# Mutations in a minibinder against endonuclease 4

The binder covered a mostly helical surface of endonuclease 4 from Candidatus Thorarchaeota. Leucine, isoleucine and phenylalanine side chains formed a nonpolar strip there, which ran into a stretch of glycine and alanine. An arginine and several acidic residues lined its border.

Target sequence: MQNGDALIMPLRFGITALEFQEVAQQVVADGIPDFSRLDVTEIIRDTVSVDYSVLELSMDVKHIIPGSFTPDTVSRLVHLKDELGHSYTVHLPFWSIELATFNEHVRMGSVDSIIDTIELTKSLEPEAYVLHATGDLASDFSSLNYDANLVRLISTLLAGFAAASVEDIISRTEINPRELAIENVEFPFDIMRDVINDLDTSICFDTAHLLSRMSGTESVMDFYNSHKDRITEIHLQDATYKEYEGAVAREDHIALGHGIMGDAVLREFLEELVKDKFDGPIIFELTKDEARESLDLIRKVVPEAL

Starting minibinder, 74 residues: MTEKEKFLKDLRDLFESFLEIIREVQAKNGKDDKVARHKIKMLRRYAKETRDNSDDPDLIALMEEKIDKLDELE

Predicted structure:
């Protein structure tokens, strides 16, 4: 009954589905994989609840489990959407995907993988396609403990490769660029912002990547206010970040209240979303237990957001 | 060699290697190659930002030189 409630409720919450551990639990018995055990439709049915009007499909499963997503699978998910009243977003693959790389064979293969996934999932009418425009290579180079100007120069070149990849994805799928939501990940977001502006894409704002300083040092509120005209999806989770001599310790994608966000920032952020009438999906990239705990905190701190 | 001289040498060498990568792409795929165009645009932004945020005349001059070289590639 979320559709009528969406006209009343100011914010729309969702949760990720088909994460690696969830899929692995279905497929592996006694250390032996049996791909026939995977039932994507059952996983989605078990995930739908009154609390989540949007389900984000983690599409790495398409690559990990042969046969997991066929056109017949997608038709069944369309039917399930019609039956149960939820919508989808698509988290595009990122495992072994390198859209920002010097290796043109890898880059072009990665582009082809993303395009195939978009084409397969178009009939779900997803509210957004979430993309990591940079992968592990760009993360490694942008994180080098080296002269900051030289690290930024290297990162800037890699963003040029990312821009070419994103342009190919948009042109070859013919999607509206605003359907593609580039996520802030472990890469300087101020550099990626130039790519986003040049190609007129949307943004998926991951609060944990910001809190853990993977994407830069902006506050949650500064990031939101600077980019809100392009933010079409939010990944809402907490993180830890601690510096001590010669090392950084961090954990991202933890339940709200277990990290450094704090109740005051959570309240301010969600109140601003309500004030701005944010109508995009707010996805917990969390386990079901962590998402429930996070909703309980939101209910206590910012009941008007629910 | 001083630390500043080493930094400027490393920055020059790295930037030149990136310019050569662009030239190689353009030679293979044409001057209007998509990857080359994006690299040129992004590297020009880097050079202008680095110039504009610096008080070091040697760094400013280096970045202005690289902007001129990028303009030659367009």
């Amino acid at each position: 009954m979320q559709n009528g409630d969406a006209l009343i409720m100011p914010l729309r919450f969702g949760i990720t589905a088909l994460e690696f551990q969830e899929v692995a639990q279905q497929v592996v018995a006694d250390g032996i994989p049996d791909f026939s055990r995977l039932d994507v439709t059952e996983i989605i049915r078990d995930t739908v609840s009154v609390d989540y009007s949007v389900l984000e499909l983690s599409m790495d499963v398409k690559h990990i489990i042969p046969g997991s997503f066929t056109p017949d699978t997608v038709s069944r998910l369309v039917h399930l959407k019609d039956e149960l009243g939820h919508s989808y977003t698509v988290h595009l693959p990122f495992w072994s995907i390198e859209l920002a790389t010097f290796n043109e064979h890898v880059r072009m293969g990665s582009v082809d993988s993303i395009i195939d996934t978009i084409e397969l999932t178009k009939s779900l009418e997803p509210e957004a396609y979430v993309l990591h425009a940079t992968g592990d290579l760009a993360s490694d180079f942008s994180s080098l403990n080296y002269d900051a100007n030289l690290v930024r120069l290297i990162s800037t070149l890699l963003a040029g490769f990312a821009a070419a990849s994103v342009e190919d994805i948009i042109s070859r799928t013919e999607i509206n660029p605003r359907e593609l939501a580039i996520e802030n990940v472990e890469f300087p977001f101020d550099i990626m912002r130039d790519v986003i502006n040049d190609l007129d894409t949307s943004i998926c704002f991951d609060t944990a990547h910001l809190l853990s300083r993977m994407s830069g040092t902006e506050s949650v509120m500064d990031f939101y206010n600077s980019h809100k005209d392009r933010i079409t999806e939010i990944h809402l989770q907490d993180a830890t970040y601690k510096e001590y001599e010669g090392a950084v310790a961090r954990e991202d994608h933890i339940a709200l209240g277990h990290g450094i966000m704090g109740d005051a920032v959570l309240r301010e952020f969600l109140e601003e979303l309500v004030k701005d009438k944010f109508d995009g999906p707010i996805i917990f990239e969390l386990t079901k237990d962590e998402a429930r705990e996070s909703l309980d905190l939101i209910r206590k701190v910012v009941p008007e957001a629910l | 060699m001083t630390e500043k001289e080493k930094f400027l040498k490393d920055l020059r060498d790295l930037f030149e290697s990136f310019l050569e990568i662009i030239r190689e792409v353009q030679a293979k795929n044409g001057k209007d190659d998509k990857v080359a165009r994006h690299k040129i645009k992004m590297l020009r932004r880097y050079a202008k930002e680095t110039r504009d945020n610096s008080d070091d005349p040697d760094l400013i001059a280096l970045m202005e030189e690289k902007i001129d070289k990028l303009d030659e590639l367009e």

The binder's first helix laid nonpolar side chains against target Leu150, Leu153, Ile154 and Leu157. Its second helix reached from target Arg152 to Asp168 and across to Asp194 and Asp198. Every structure and effect on binding described here came from computation, and none was measured. Each mutant was made from, and compared with, the working design, meaning the best design up to that point.

## V35T

Here V35T raised predicted binding, and it was carried forward. On the binder's second helix, Val35 had touched target Phe161 and Ala164, whereas threonine kept only Ala164. Binder Leu14 also gained contact with target Leu150. A hydroxyl may have suited a partly exposed position, but the contacts did not clearly explain the gain.

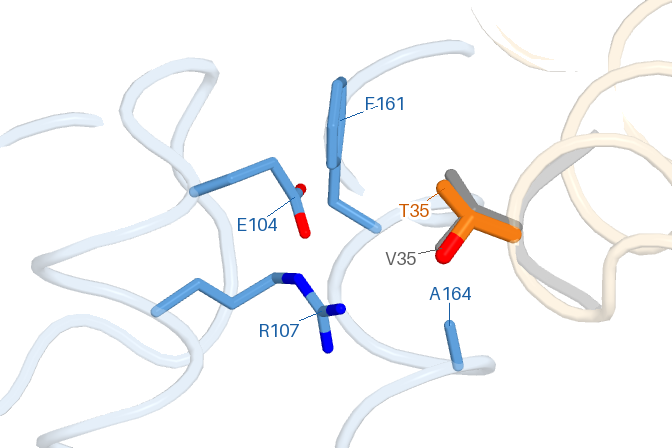
V35T beside target Phe161 and Ala164, with the old side chain gray, the new one orange and target residues blue. In every panel, a dashed line is a polar contact in that particular model; only those that persist from model to model count as bonds in the text.

## M42Q

The predicted effect of M42Q on binding, judged against the working design, was a large reduction. Met42, midway along the binder's second helix, had rested against target Thr156, Asp194 and Val195. Glutamine kept Thr156 and hydrogen-bonded to target Asp198 but lost the others. The new bond apparently could not replace methionine's nonpolar packing, and Met42 stayed.

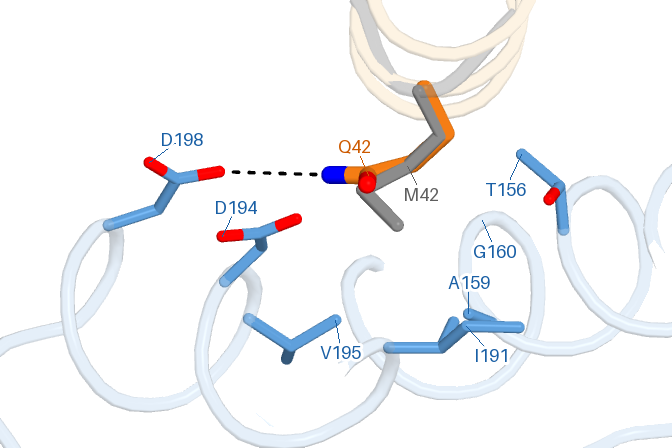
M42Q among target Thr156, Asp194, Val195 and Asp198.

## D32E

With the working design as the baseline, D32E left predicted affinity about the same and was not adopted. Neither acid made lasting contact with the target from this binder loop, so the extra length probably mattered little.

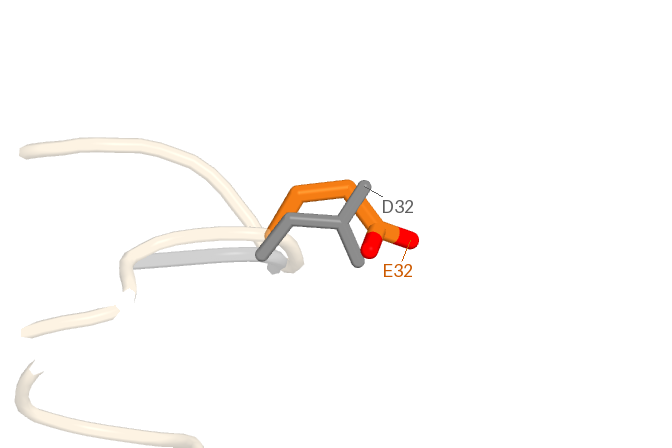
D32E, with no target residue near enough to be drawn.

## R37Q+L43D

Here R37Q+L43D sharply lowered predicted binding and was discarded. On the binder's second helix, Arg37 had made no steady contact, while Leu43 had leaned on target Leu157. The mutant could not be placed reliably on the target, so its contacts were unknown. A carboxylate beside the nonpolar strip was a plausible cause, although the mutations were not tested separately.

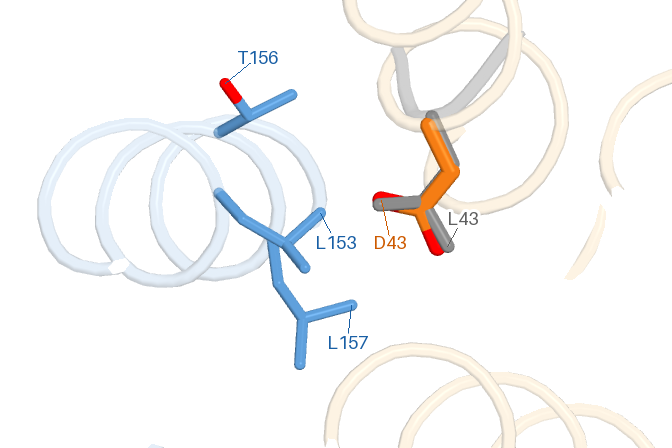
L43D near target Leu153, Thr156 and Leu157, with the mutant laid onto the earlier design's pose.

## V25I

The effect of V25I on modelled binding was a reduction, so valine remained. Neither side chain engaged the target consistently from this position in the binder's first helix, and the contacts left the loss unexplained.

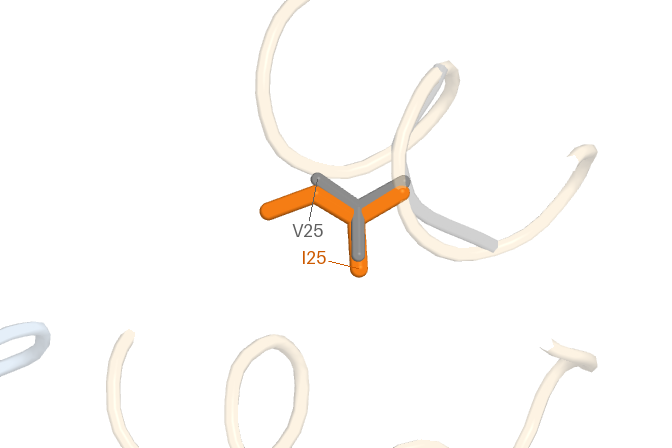
V25I, with no target residue within drawing range.

## M42S

Relative to the working design, M42S greatly lowered predicted affinity and was dropped. Serine still touched target Thr156 but lost methionine's contacts with Asp194 and Val195. It was probably too short to bridge the target helices that carried these residues.

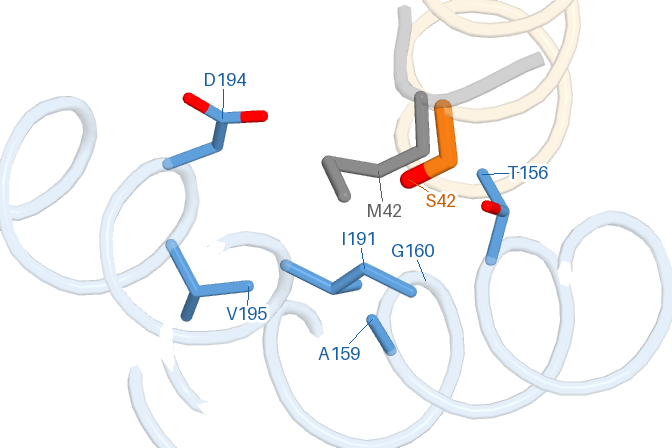
M42S with target Thr156, Ile191, Asp194 and Val195.

## F18H

Here F18H lowered computed binding by a wide margin and was rejected. Phe18, on the binder's first helix, had covered target Leu153, Ile154 and Leu157, and histidine retained only Leu157. Binder Asp10 gained contact with target Leu150, but binder Thr35 left target Ala164 and binder Lys41 lost its salt bridge to target Asp198. A smaller, more polar ring seemed poorly matched to this aliphatic patch.

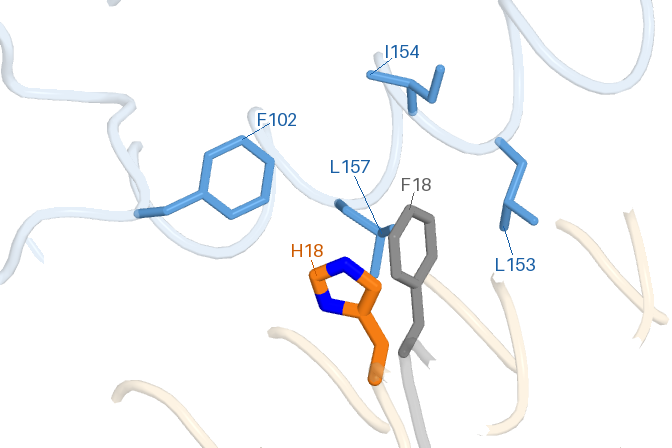
F18H facing target Leu153, Ile154 and Leu157.

## F7Y+K34Y

Judged against the working design, the predicted effect of F7Y+K34Y on binding was an improvement, and both mutations were kept. On the binder's first helix, Tyr7 preserved phenylalanine's contacts with target Asp147 and Asn149, lost Leu150 and added a hydrogen bond to Asn149. On the second helix, Lys34 had touched target Glu167 and formed a salt bridge with Asp168. Tyrosine instead lay against Ala164, Glu167 and Asp168, with a hydrogen bond to Asp168.

Elsewhere, binder Leu14 parted from target Leu150, and binder Lys41 from target Asp198. Tyrosine offers both a packing surface and a hydroxyl, which may have suited these polar edges of the site, but neither mutation could be credited alone.

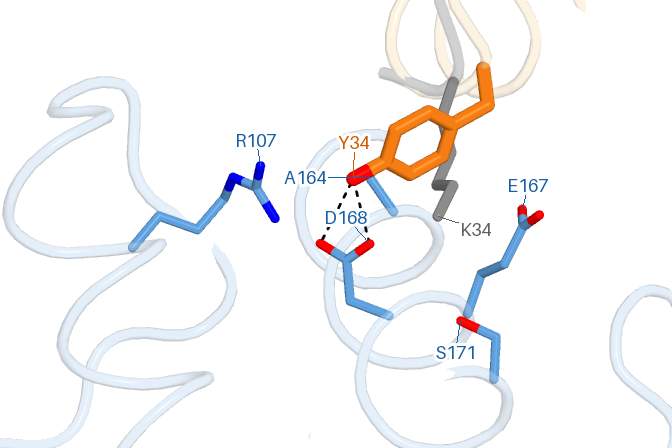
K34Y alongside target Ala164, Glu167 and Asp168.

## Y34K+Y46F

With the working design as the baseline, Y34K+Y46F greatly lowered expected affinity, so both tyrosines stayed. The restored binder Lys34 touched only target Glu167, giving up Ala164 and the hydrogen bond to Asp168. Farther along the second helix, Phe46 kept tyrosine's packing against target Arg152, Leu153 and Thr156 but lacked the hydroxyl that had bonded to the Asn149 backbone. Binder Lys41 regained its salt bridge to target Asp198. The missing hydrogen bonds may have caused the decline, though each mutation's share was unresolved.

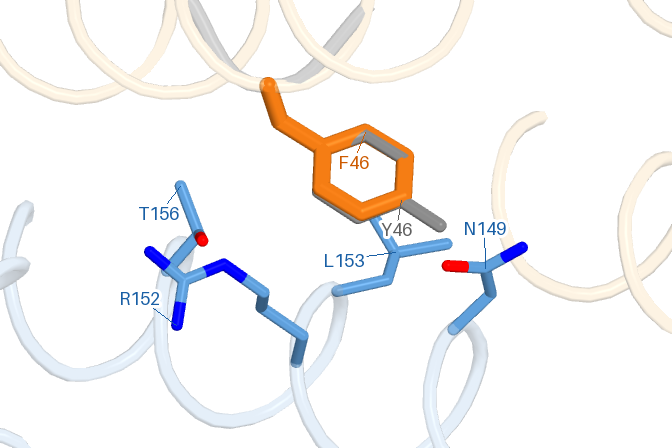
Y46F next to target Asn149, Arg152, Leu153 and Thr156.

## E72A

Here E72A kept predicted binding roughly steady and was not carried forward. The position lay on the binder's third helix, where neither glutamate nor alanine had a stable partner on the target.

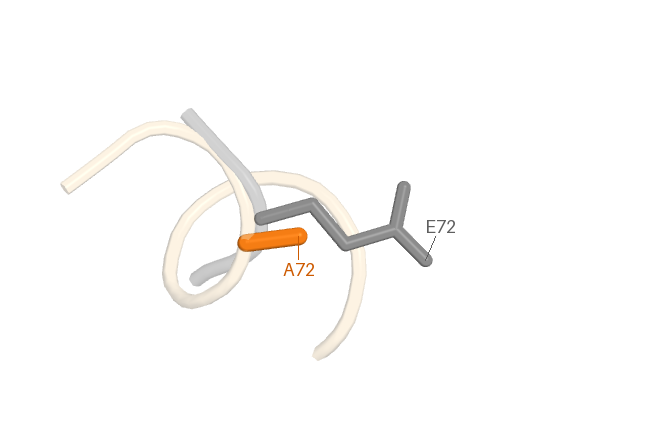
E72A, with no target residue close enough to appear.

## M42T

The computed effect of M42T on binding was a large reduction, and methionine was again retained. Threonine touched target Thr156 and Gly160 and hydrogen-bonded to the Thr156 backbone, but it lost Asp194 and Val195. Binder Lys41 recovered its salt bridge to target Asp198, while binder Lys39 lost target Gly160. Glutamine, serine and threonine had now all given up the same packing, which suggested that the position needed both length and nonpolar character.

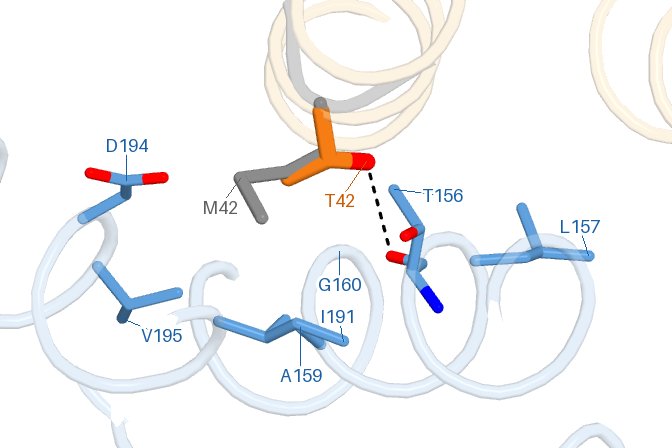
M42T amid target Thr156, Gly160, Asp194 and Val195.

## H38L

Compared with the working design, H38L steeply lowered predicted affinity and was set aside. His38, on the binder's second helix, had sat against target Ala163 and Ala164 and hydrogen-bonded to Glu167. Leucine touched Ala163 and Asp198 and could form no such bond.

Other contacts shifted too. Binder Tyr7 gained a hydrogen bond to target Asp147 and binder Lys41 paired with target Asp198, while binder Tyr7, Ile21 and Tyr34 lost packing against target Asn149, Phe102 and Ala164, respectively. Removing a polar partner from the acidic border was a likely source of the loss.

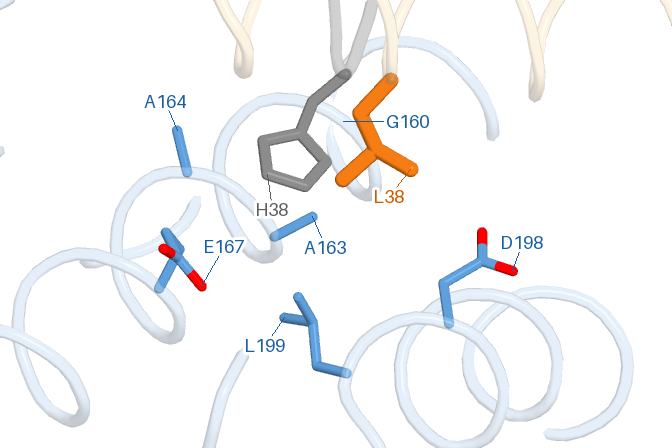
H38L near target Ala163, Ala164, Glu167 and Asp198.

## K39L

Here K39L raised modelled binding and joined the working design. From the binder's second helix, leucine met the same target residues as lysine had: Leu157, Gly160 and Phe161. It probably covered this nonpolar patch without the cost of partly burying a charge. Binder Tyr7 and Leu14 also regained target Leu150, and binder Ile21 moved from target Phe102 to Phe161.

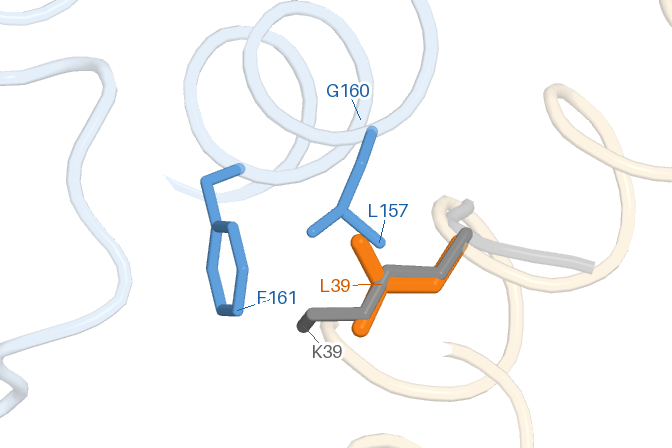
K39L against target Leu157, Gly160 and Phe161.

## F18W

The effect of F18W on predicted binding, judged against the working design, was a reduction, and Phe18 stayed. Tryptophan kept target Leu153 and Leu157 but lost Ile154. Binder Leu14 and Leu43 also separated from target Leu150 and Leu157, respectively, perhaps because the larger ring disturbed nearby packing. Together with the histidine mutant, this suggested that phenylalanine fitted in both size and polarity.

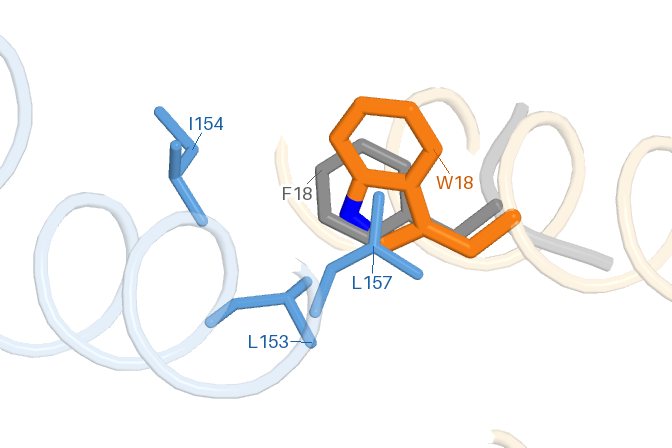
F18W over target Leu153, Ile154 and Leu157.

## F15Y

With the working design as the baseline, F15Y lowered predicted affinity and was not kept. Both rings touched target Leu153 from the binder's first helix. However, binder Lys41 lost a salt bridge to target Asp198, and binder Tyr46 lost contact with target Thr156. The added hydroxyl may have unsettled the neighbouring binder helix, though the evidence was indirect.

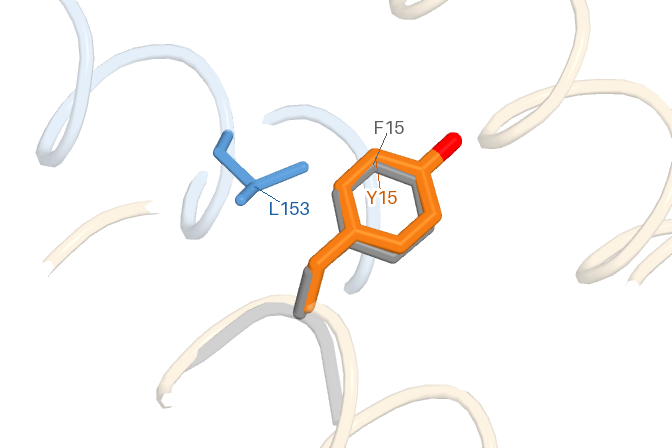
F15Y beside target Leu153.

## The resulting design: F7Y+K34Y+V35T+K39L

The best design overall combined these four mutations and was predicted to bind far better than the starting one, with a confidently modelled interface.

Final sequence: MTEKEKYLKDLRDLFESFLEIIREVQAKNGKDDYTARHLIKMLRRYAKETRDNSDDPDLIALMEEKIDKLDELE

In that model, binder Thr35 touched target Phe161 as well as Ala164. Binder Tyr34 kept only target Glu167, so its earlier hydrogen bond to Asp168 was not a dependable feature.

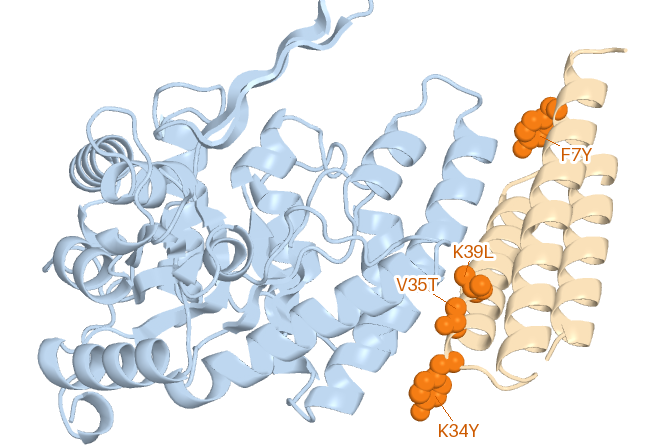
The whole final complex, with the target pale blue, the binder pale orange and side chains that differ from the start shown as orange spheres.

## What the predictions favored against this target

The predictions favored nonpolar binder side chains at the centre of the interface. These were phenylalanine at 15 and 18 against the patch around target Leu153, leucine at 39 over target Leu157 and Phe161, and methionine at 42 spanning target Thr156 and Val195. Binder Leu11, Leu14, Ile21 and Leu43 completed this face, although none was mutated alone.

Around that centre, they favored binder residues able to form hydrogen bonds: histidine at 38 facing target Glu167, threonine at 35 and, on the evidence of paired mutations only, tyrosine at 7, 34 and 46. Binder Lys41 and Arg45 formed salt bridges with target Asp198, as did binder Glu49 with target Arg152, but their value was not tested directly.

The predictions argued against polar replacements for binder Met42, even those that added a hydrogen bond. They also disfavored a smaller polar ring or a bulkier one at 18, tyrosine at 15, isoleucine at 25, leucine at 38 and, probably, any charge placed on the nonpolar strip.